Fitting a nanobody to a YdhG-like protein

A tyrosine sits in a loop of the target, a YdhG-like domain-containing protein from Leuconostoc, where all three binding loops (CDRs) of a nanobody meet its ring.

Target: MTPARNFEAYFDDHEIPAQHLAQMQLVRQYVHEIYPAITERVAYAMPGFYPVEGKKATETLLFIMAQKNWLGIYAMPTFNATYQEFLAAEGLQTGKGSIQVPYDYPADKLRQLIGKIILENLRHFDFQVPESVLPFA

Starting nanobody: QVQLVESGGGLVRPGGSLRLSCAASGSDFSLMVLGWYRQAPGKQRELVARILPIGITEYADSVKGRFTISRDNAKNAVYLQMNSLKPEDTAVYYCNAEVLGSRDSDYWGQGTQVTVSS

Predicted complex (target, then binder):
Amino acid sequence: MTPARNFEAYFDDHEIPAQHLAQMQLVRQYVHEIYPAITERVAYAMPGFYPVEGKKATETLLFIMAQKNWLGIYAMPTFNATYQEFLAAEGLQTGKGSIQVPYDYPADKLRQLIGKIILENLRHFDFQVPESVLPFA
Amino acid sequence: QVQLVESGGGLVRPGGSLRLSCAASGSDFSLMVLGWYRQAPGKQRELVARILPIGITEYADSVKGRFTISRDNAKNAVYLQMNSLKPEDTAVYYCNAEVLGSRDSDYWGQGTQVTVSS
Repeated sequence: MTPARNFEAYFDDHEIPAQHLAQMQLVRQYVHEIYPAITERVAYAMPGFYPVEGKKATETLLFIMAQKNWLGIYAMPTFNATYQEFLAAEGLQTGKGSIQVPYDYPADKLRQLIGKIILENLRHFDFQVPESVLPFA
Repeated sequence: QVQLVESGGGLVRPGGSLRLSCAASGSDFSLMVLGWYRQAPGKQRELVARILPIGITEYADSVKGRFTISRDNAKNAVYLQMNSLKPEDTAVYYCNAEVLGSRDSDYWGQGTQVTVSS
């Protein structure tokens, strides 16, 4: 058994429609713009974003995954609880730590969602919050 | 805190079946990455099967097609159905939980012995 080595291997393995892949790459772009020190890592068969190398697999800022009908974002229970009203106002379906993002979700709203997730989860793990992340408070 | 309690181990003949169960107590079972590992004498502990919160499963090549992991979030339980057992499956089987979003995330049961012998 060989786990996916990186994001590119994940994308190759999952037969992702071009539109869906474009949204996942847009998330990837936003994460790097918002938190330039981000580390990409596939863990638990999901593309994950980590604040530094060498963290435990569970200490992700978020995971993303290609699902048939939506982009899956795992944002953690702390984020979903803290931003419950925001998520409801956006009409997003949620689990305890998961968010179902429509593949046609507006890019500007997606960027705001990603920034808020990063901010909250950096605080959850007691990481220094860079100035590039602060606007998403 | 998460506590994990395995059951269902025992002695079985080659070709037989066993079902291992693991009851989890503590917080957010639905957020756990749950797995079964095994350790045979003189060998390193190895992943047997893993199931993610969203239901995605992974298996060691040596058990694919013979073993099935499942979870029941209502009962806070994870199961390993082991069919077509072979002597090389003999090991102590451990339940494992990793809690997403936690620094103190790695929990293990005490293990249950599975012995496959004529």

Every structure and every shift in binding here comes from computation, not experiment. Numbering is sequential along each chain, with no antibody scheme. Each variant alters the incumbent, the best nanobody so far, and is compared with it.

What does Y59L/R103K do? In the binder, Tyr59 has no stable contact, while Arg103 of CDR3 meets the target's Lys56, Glu59 and Phe125. Predicted affinity is about unchanged, and the starting design stays. Lys103 forms a salt bridge with the target's Asp126 but gives up hydrogen bonds, probably an even trade.

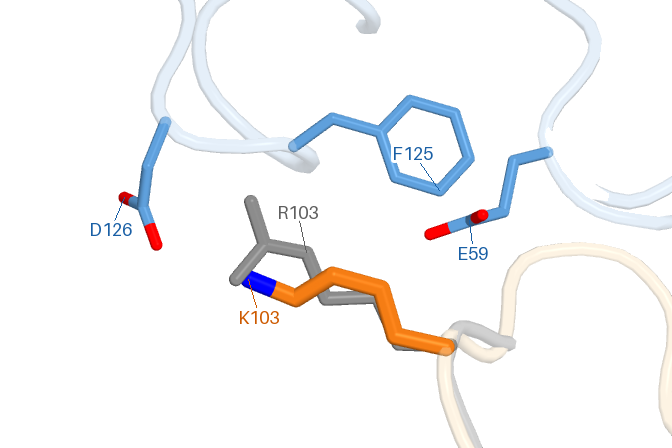
R103K beside Glu59, Phe125 and Asp126, with the old side chain gray, the new one orange and target residues blue. In every panel, a dashed line is a polar contact in that particular model; the description keeps to bonds found in a majority of the models.

How does L52K/G101L fare? Leu52 of CDR2 rests on the target's Tyr44 and Met46, and Gly101 of CDR3 hydrogen-bonds through its backbone to the target's Thr58 and His124. The variant is inferior by the score and is dropped. Leu101 reaches the target's Thr60, Tyr74 and Ala75 but loses His124, while Lys52 loses Met46. A charge beside greasy methionine may be costly, though either change could be responsible.

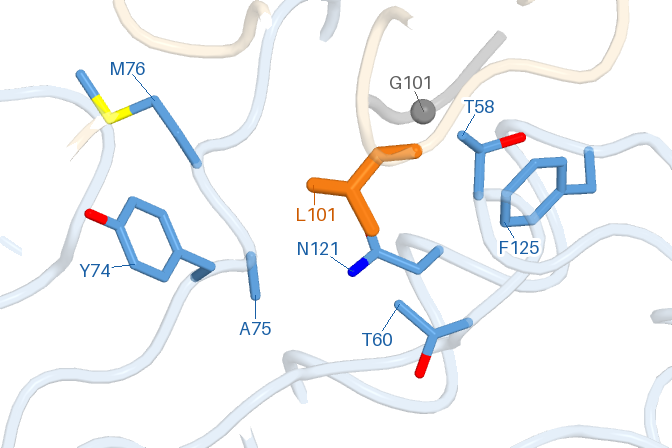
G101L among the target's Thr58, Thr60, Tyr74 and Ala75.

And L31R/G101I? Leu31 of CDR1 only grazes the target's Lys96 and Gly97, and Gly101 offers just its backbone. The model rates binding about as likely as before, so the incumbent stands. Ile101 keeps both backbone bonds and touches the target's Ala75, Met76 and Phe125, while Arg31 also meets Met76. There is evidently room at 101, but the contacts do not explain why nothing is gained.

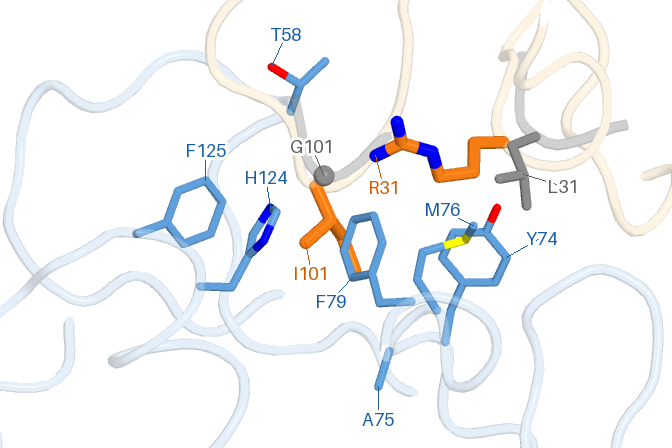
G101I and L31R near the target's Thr58, Ala75, Met76 and Phe125.

What follows from D28E/L100A? Asp28 of CDR1 holds nothing steadily, whereas Leu100 of CDR3 nestles among the target's Tyr44, Thr58, Tyr74 and Met76. The pair is expected to reduce affinity sharply and is discarded. No reliable complex emerges. Alanine probably leaves a largely hydrophobic hollow unfilled.

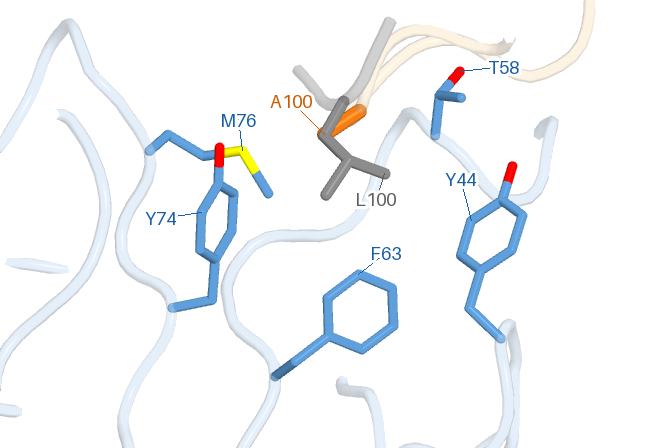
L100A overlaid on the earlier pose, with the target's Tyr44, Thr58, Tyr74 and Met76.

What about L31I/L100N, which replaces the lightly engaged Leu31 and the same enclosed Leu100? By the model, this variant is far less likely to bind, and it is set aside. Its placement is uncertain. Asparagine is near leucine in size, but its polar amide plausibly suits these surroundings poorly.

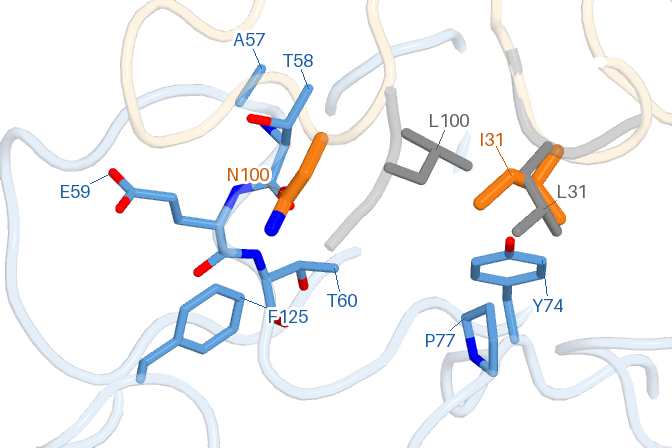
L100N and L31I overlaid on the earlier pose, near the target's Thr58, Tyr74 and Pro77.

Where does L100K/G101M lead? It alters both the side chain against the target's Tyr44 and the glycine bonded to its Thr58. The result is greatly inferior by the score and is not kept. Again the model cannot settle on a complex. None of these variants isolates position 100, but their shared loss of leucine suggests that it is an anchor.

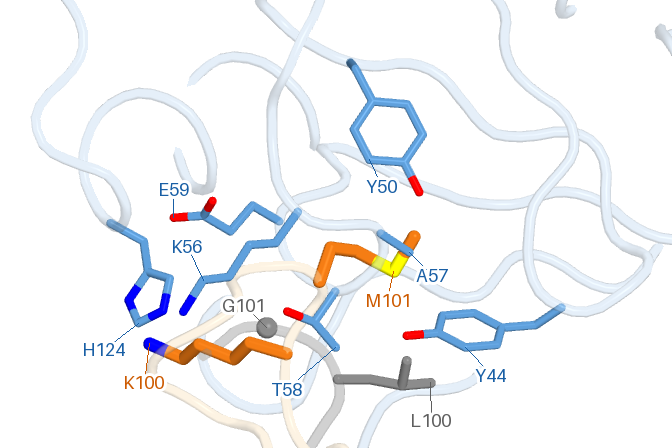
G101M and L100K overlaid on the earlier pose, near the target's Tyr44, Thr58 and His124.

What does E98D do alone? Glu98 of CDR3 lies against the target's Tyr44 and hydrogen-bonds to it. The change is expected to enhance affinity, and the variant becomes the incumbent. Asp98 keeps that bond and also touches the target's Thr58, while the binder's Ser30 bonds to the target's Lys96 and a few other contacts lapse. The shorter acid may hold the tyrosine with less flexibility to lose.

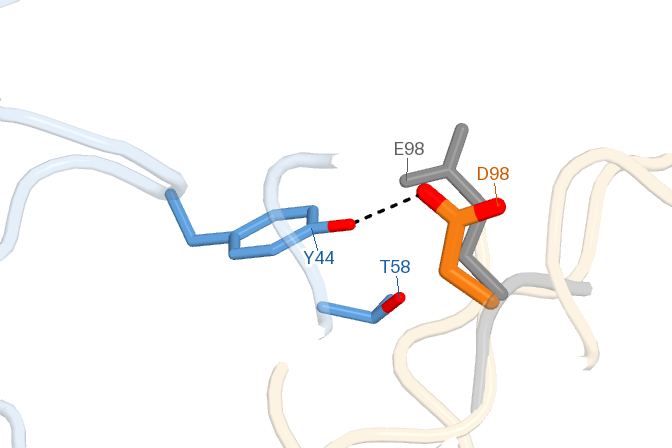
E98D with the target's Tyr44 and Thr58.

How about S30G/L52F? Ser30 of CDR1 has that bond to the target's Lys96, and Leu52 now rests only on its Met46. Binding becomes much less likely, by the model, so the incumbent remains. There is no dependable structure to inspect. Glycine removes the bonding hydroxyl and phenylalanine may crowd the interface, but their effects cannot be separated.

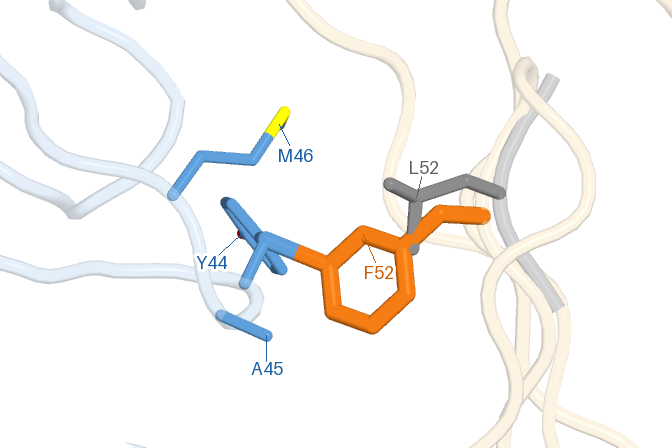
L52F beside the target's Tyr44, Ala45 and Met46.

What happens with L52N/G101W? Leu52 contacts the target's Met46, and Gly101 still bonds to its Thr58 and His124. This variant is superior by the score, and both changes carry forward. Asn52 keeps Met46 and adds a hydrogen bond to the backbone of the target's Tyr44. Trp101 retains the backbone bonds, adds a bond to the backbone of the target's Thr60, and spreads across its Tyr74, Ala75, Met76, Pro77 and Phe125. Both changes seem to pair packing with a well-placed hydrogen bond, so the credit cannot be divided.

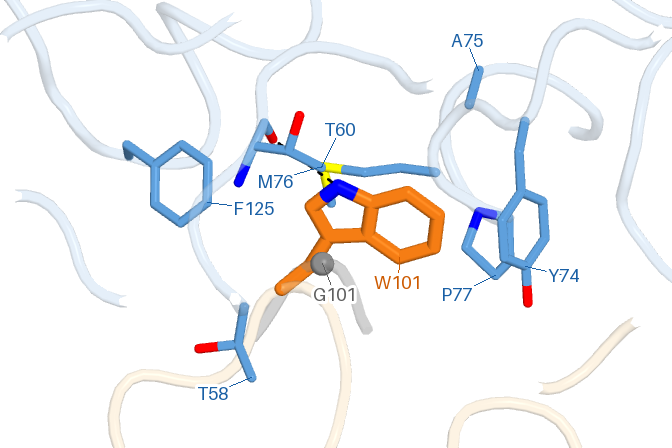
G101W among the target's Thr60, Tyr74, Met76, Pro77 and Phe125.

What comes of Y59V/W101N? The binder's Tyr59 just brushes the target's Met1, while Trp101 covers the broad patch from its Thr60 to Phe125. The pair is expected to reduce affinity and is rejected. Val59 has no lasting contact. Asn101 hydrogen-bonds to the target's Thr78 and His124 but leaves Thr60, Tyr74, Ala75 and Phe125. Those polar bonds apparently cannot replace the large ring.

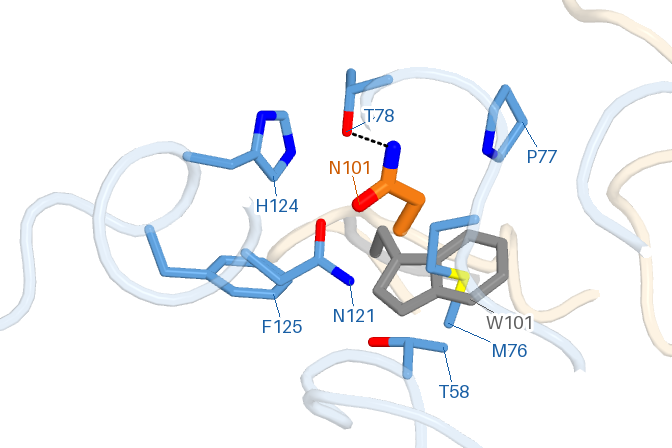
W101N near the target's Met76, Pro77, Thr78 and His124.

How does I56V/D98G compare? Ile56 of CDR2 skims the target's Ala45 and Met46, and Asp98 bonds to its Tyr44. By the model, the variant is less likely to bind, leaving the incumbent in place. Val56 stays peripheral, and Gly98 loses Tyr44 altogether, which is the likelier cause.

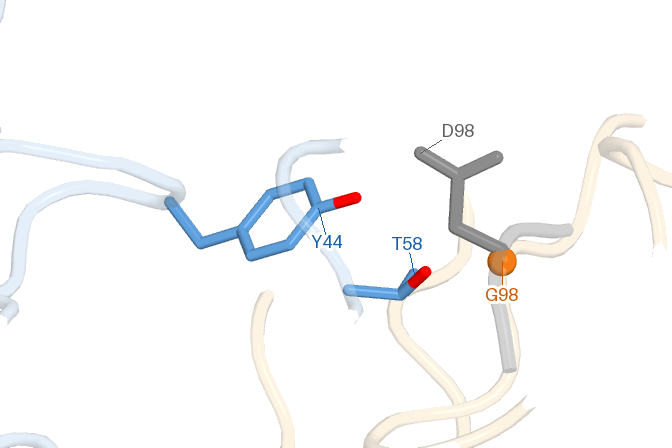
D98G with the target's Tyr44 and Thr58.

What is the effect of R50F/P53F in CDR2? Arg50 leans on the target's Tyr44, and Pro53 on its Tyr74. The changes are expected to enhance affinity, giving a new incumbent. Phe50 covers Tyr44 and Ala45, and Phe53 spans Tyr74 and Met46. Rings plausibly suit this aromatic, sulfur-bearing surface, although neither change is tested alone.

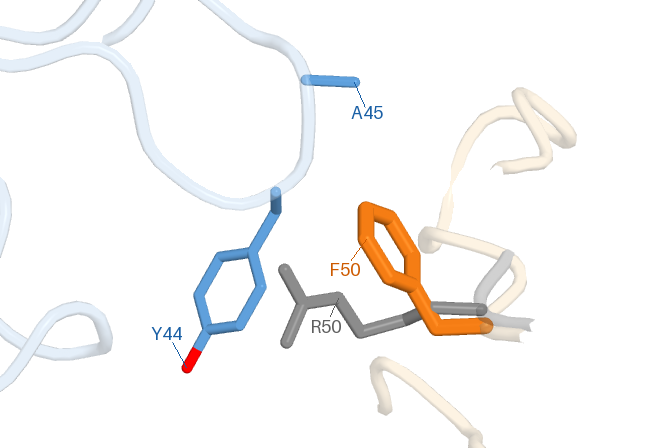
R50F against the target's Tyr44 and Ala45.

And L31W/D98A? In this incumbent, Leu31 contacts the target's Pro77 and Lys96, and Asp98 still bonds to its Tyr44. The variant proves inferior by the score and goes no further. Trp31 finds no new partners, Ala98 touches Tyr44 without bonding, and salt bridges to the target's Lys96 and Asp126 disappear. As with glycine, the missing acid at 98 is a likely cause.

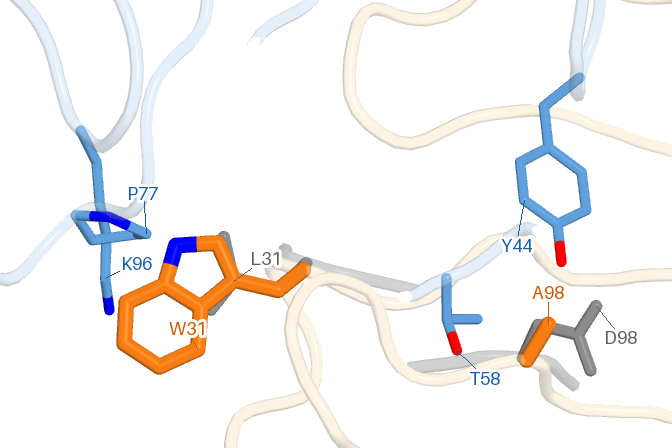
L31W and D98A with the target's Tyr44, Thr58, Pro77 and Lys96.

What does I56M/L100Y bring? The binder's Ile56 lightly touches the target's Ala45 and Met65, and Leu100 sits against its Tyr44. The model finds binding less likely, and the incumbent is retained. Met56 settles on Met65 and Tyr100 reaches the target's Met46 and Phe63, but the binder's Arg103 loses its salt bridge to the target's Asp126. The added contacts do not explain the decline; perhaps the position fits leucine's shape more closely.

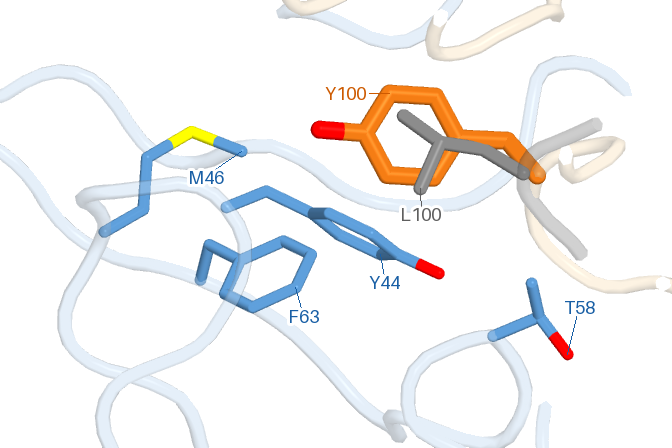
L100Y among the target's Tyr44, Met46, Thr58 and Phe63.

How does D28E/F53L turn out? Asp28 now forms a salt bridge with the target's Lys96, and Phe53 lies across its Met46 and Tyr74. Expected affinity is much the same, so the incumbent stays. Glu28 preserves the bridge, and Leu53 keeps Met46 but loses Tyr74. A ring at 53 therefore seems optional, and the tolerance of D28E here points to L100A as the earlier problem.

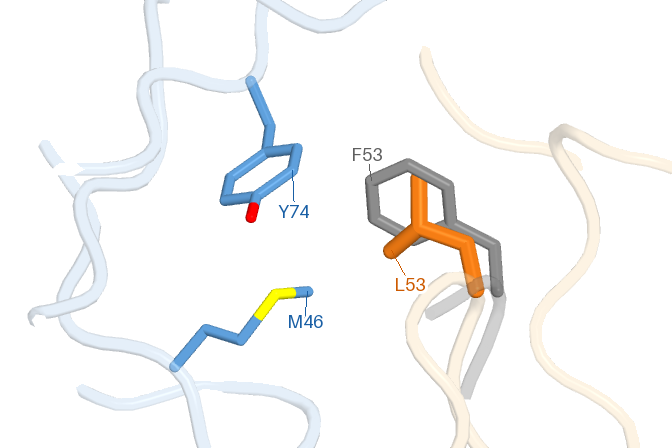
F53L beside the target's Met46 and Tyr74.

The best design overall carries R50F/L52N/P53F/E98D/G101W and is predicted to bind far better than the start, with a confidently modelled interface.

Final nanobody: QVQLVESGGGLVRPGGSLRLSCAASGSDFSLMVLGWYRQAPGKQRELVAFINFIGITEYADSVKGRFTISRDNAKNAVYLQMNSLKPEDTAVYYCNADVLWSRDSDYWGQGTQVTVSS

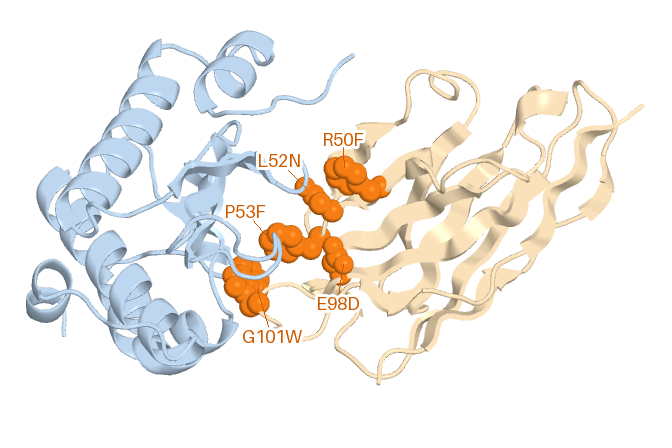
The whole final complex, with the target pale blue, the binder pale orange and side chains that differ from the start as orange spheres.

The predictions favor a binder that surrounds the target's Tyr44, with a short acid at 98 to hydrogen-bond it, leucine at 100 and phenylalanine at 50 to pack against it, and asparagine at 52 to bond its backbone. They favor tryptophan at 101, covering the target's Tyr74 to Pro77 and Phe125 while its backbone pairs with Thr58, and a hydrophobic residue at 53 against the target's Met46. At the rim, an acid at 28 and a base at 103 can meet the target's Lys96 and Asp126. Although most of the evidence comes from paired changes, the predictions argue against replacing Leu100, removing the acid at 98, trading Trp101 for a small polar residue, or putting lysine or phenylalanine at 52.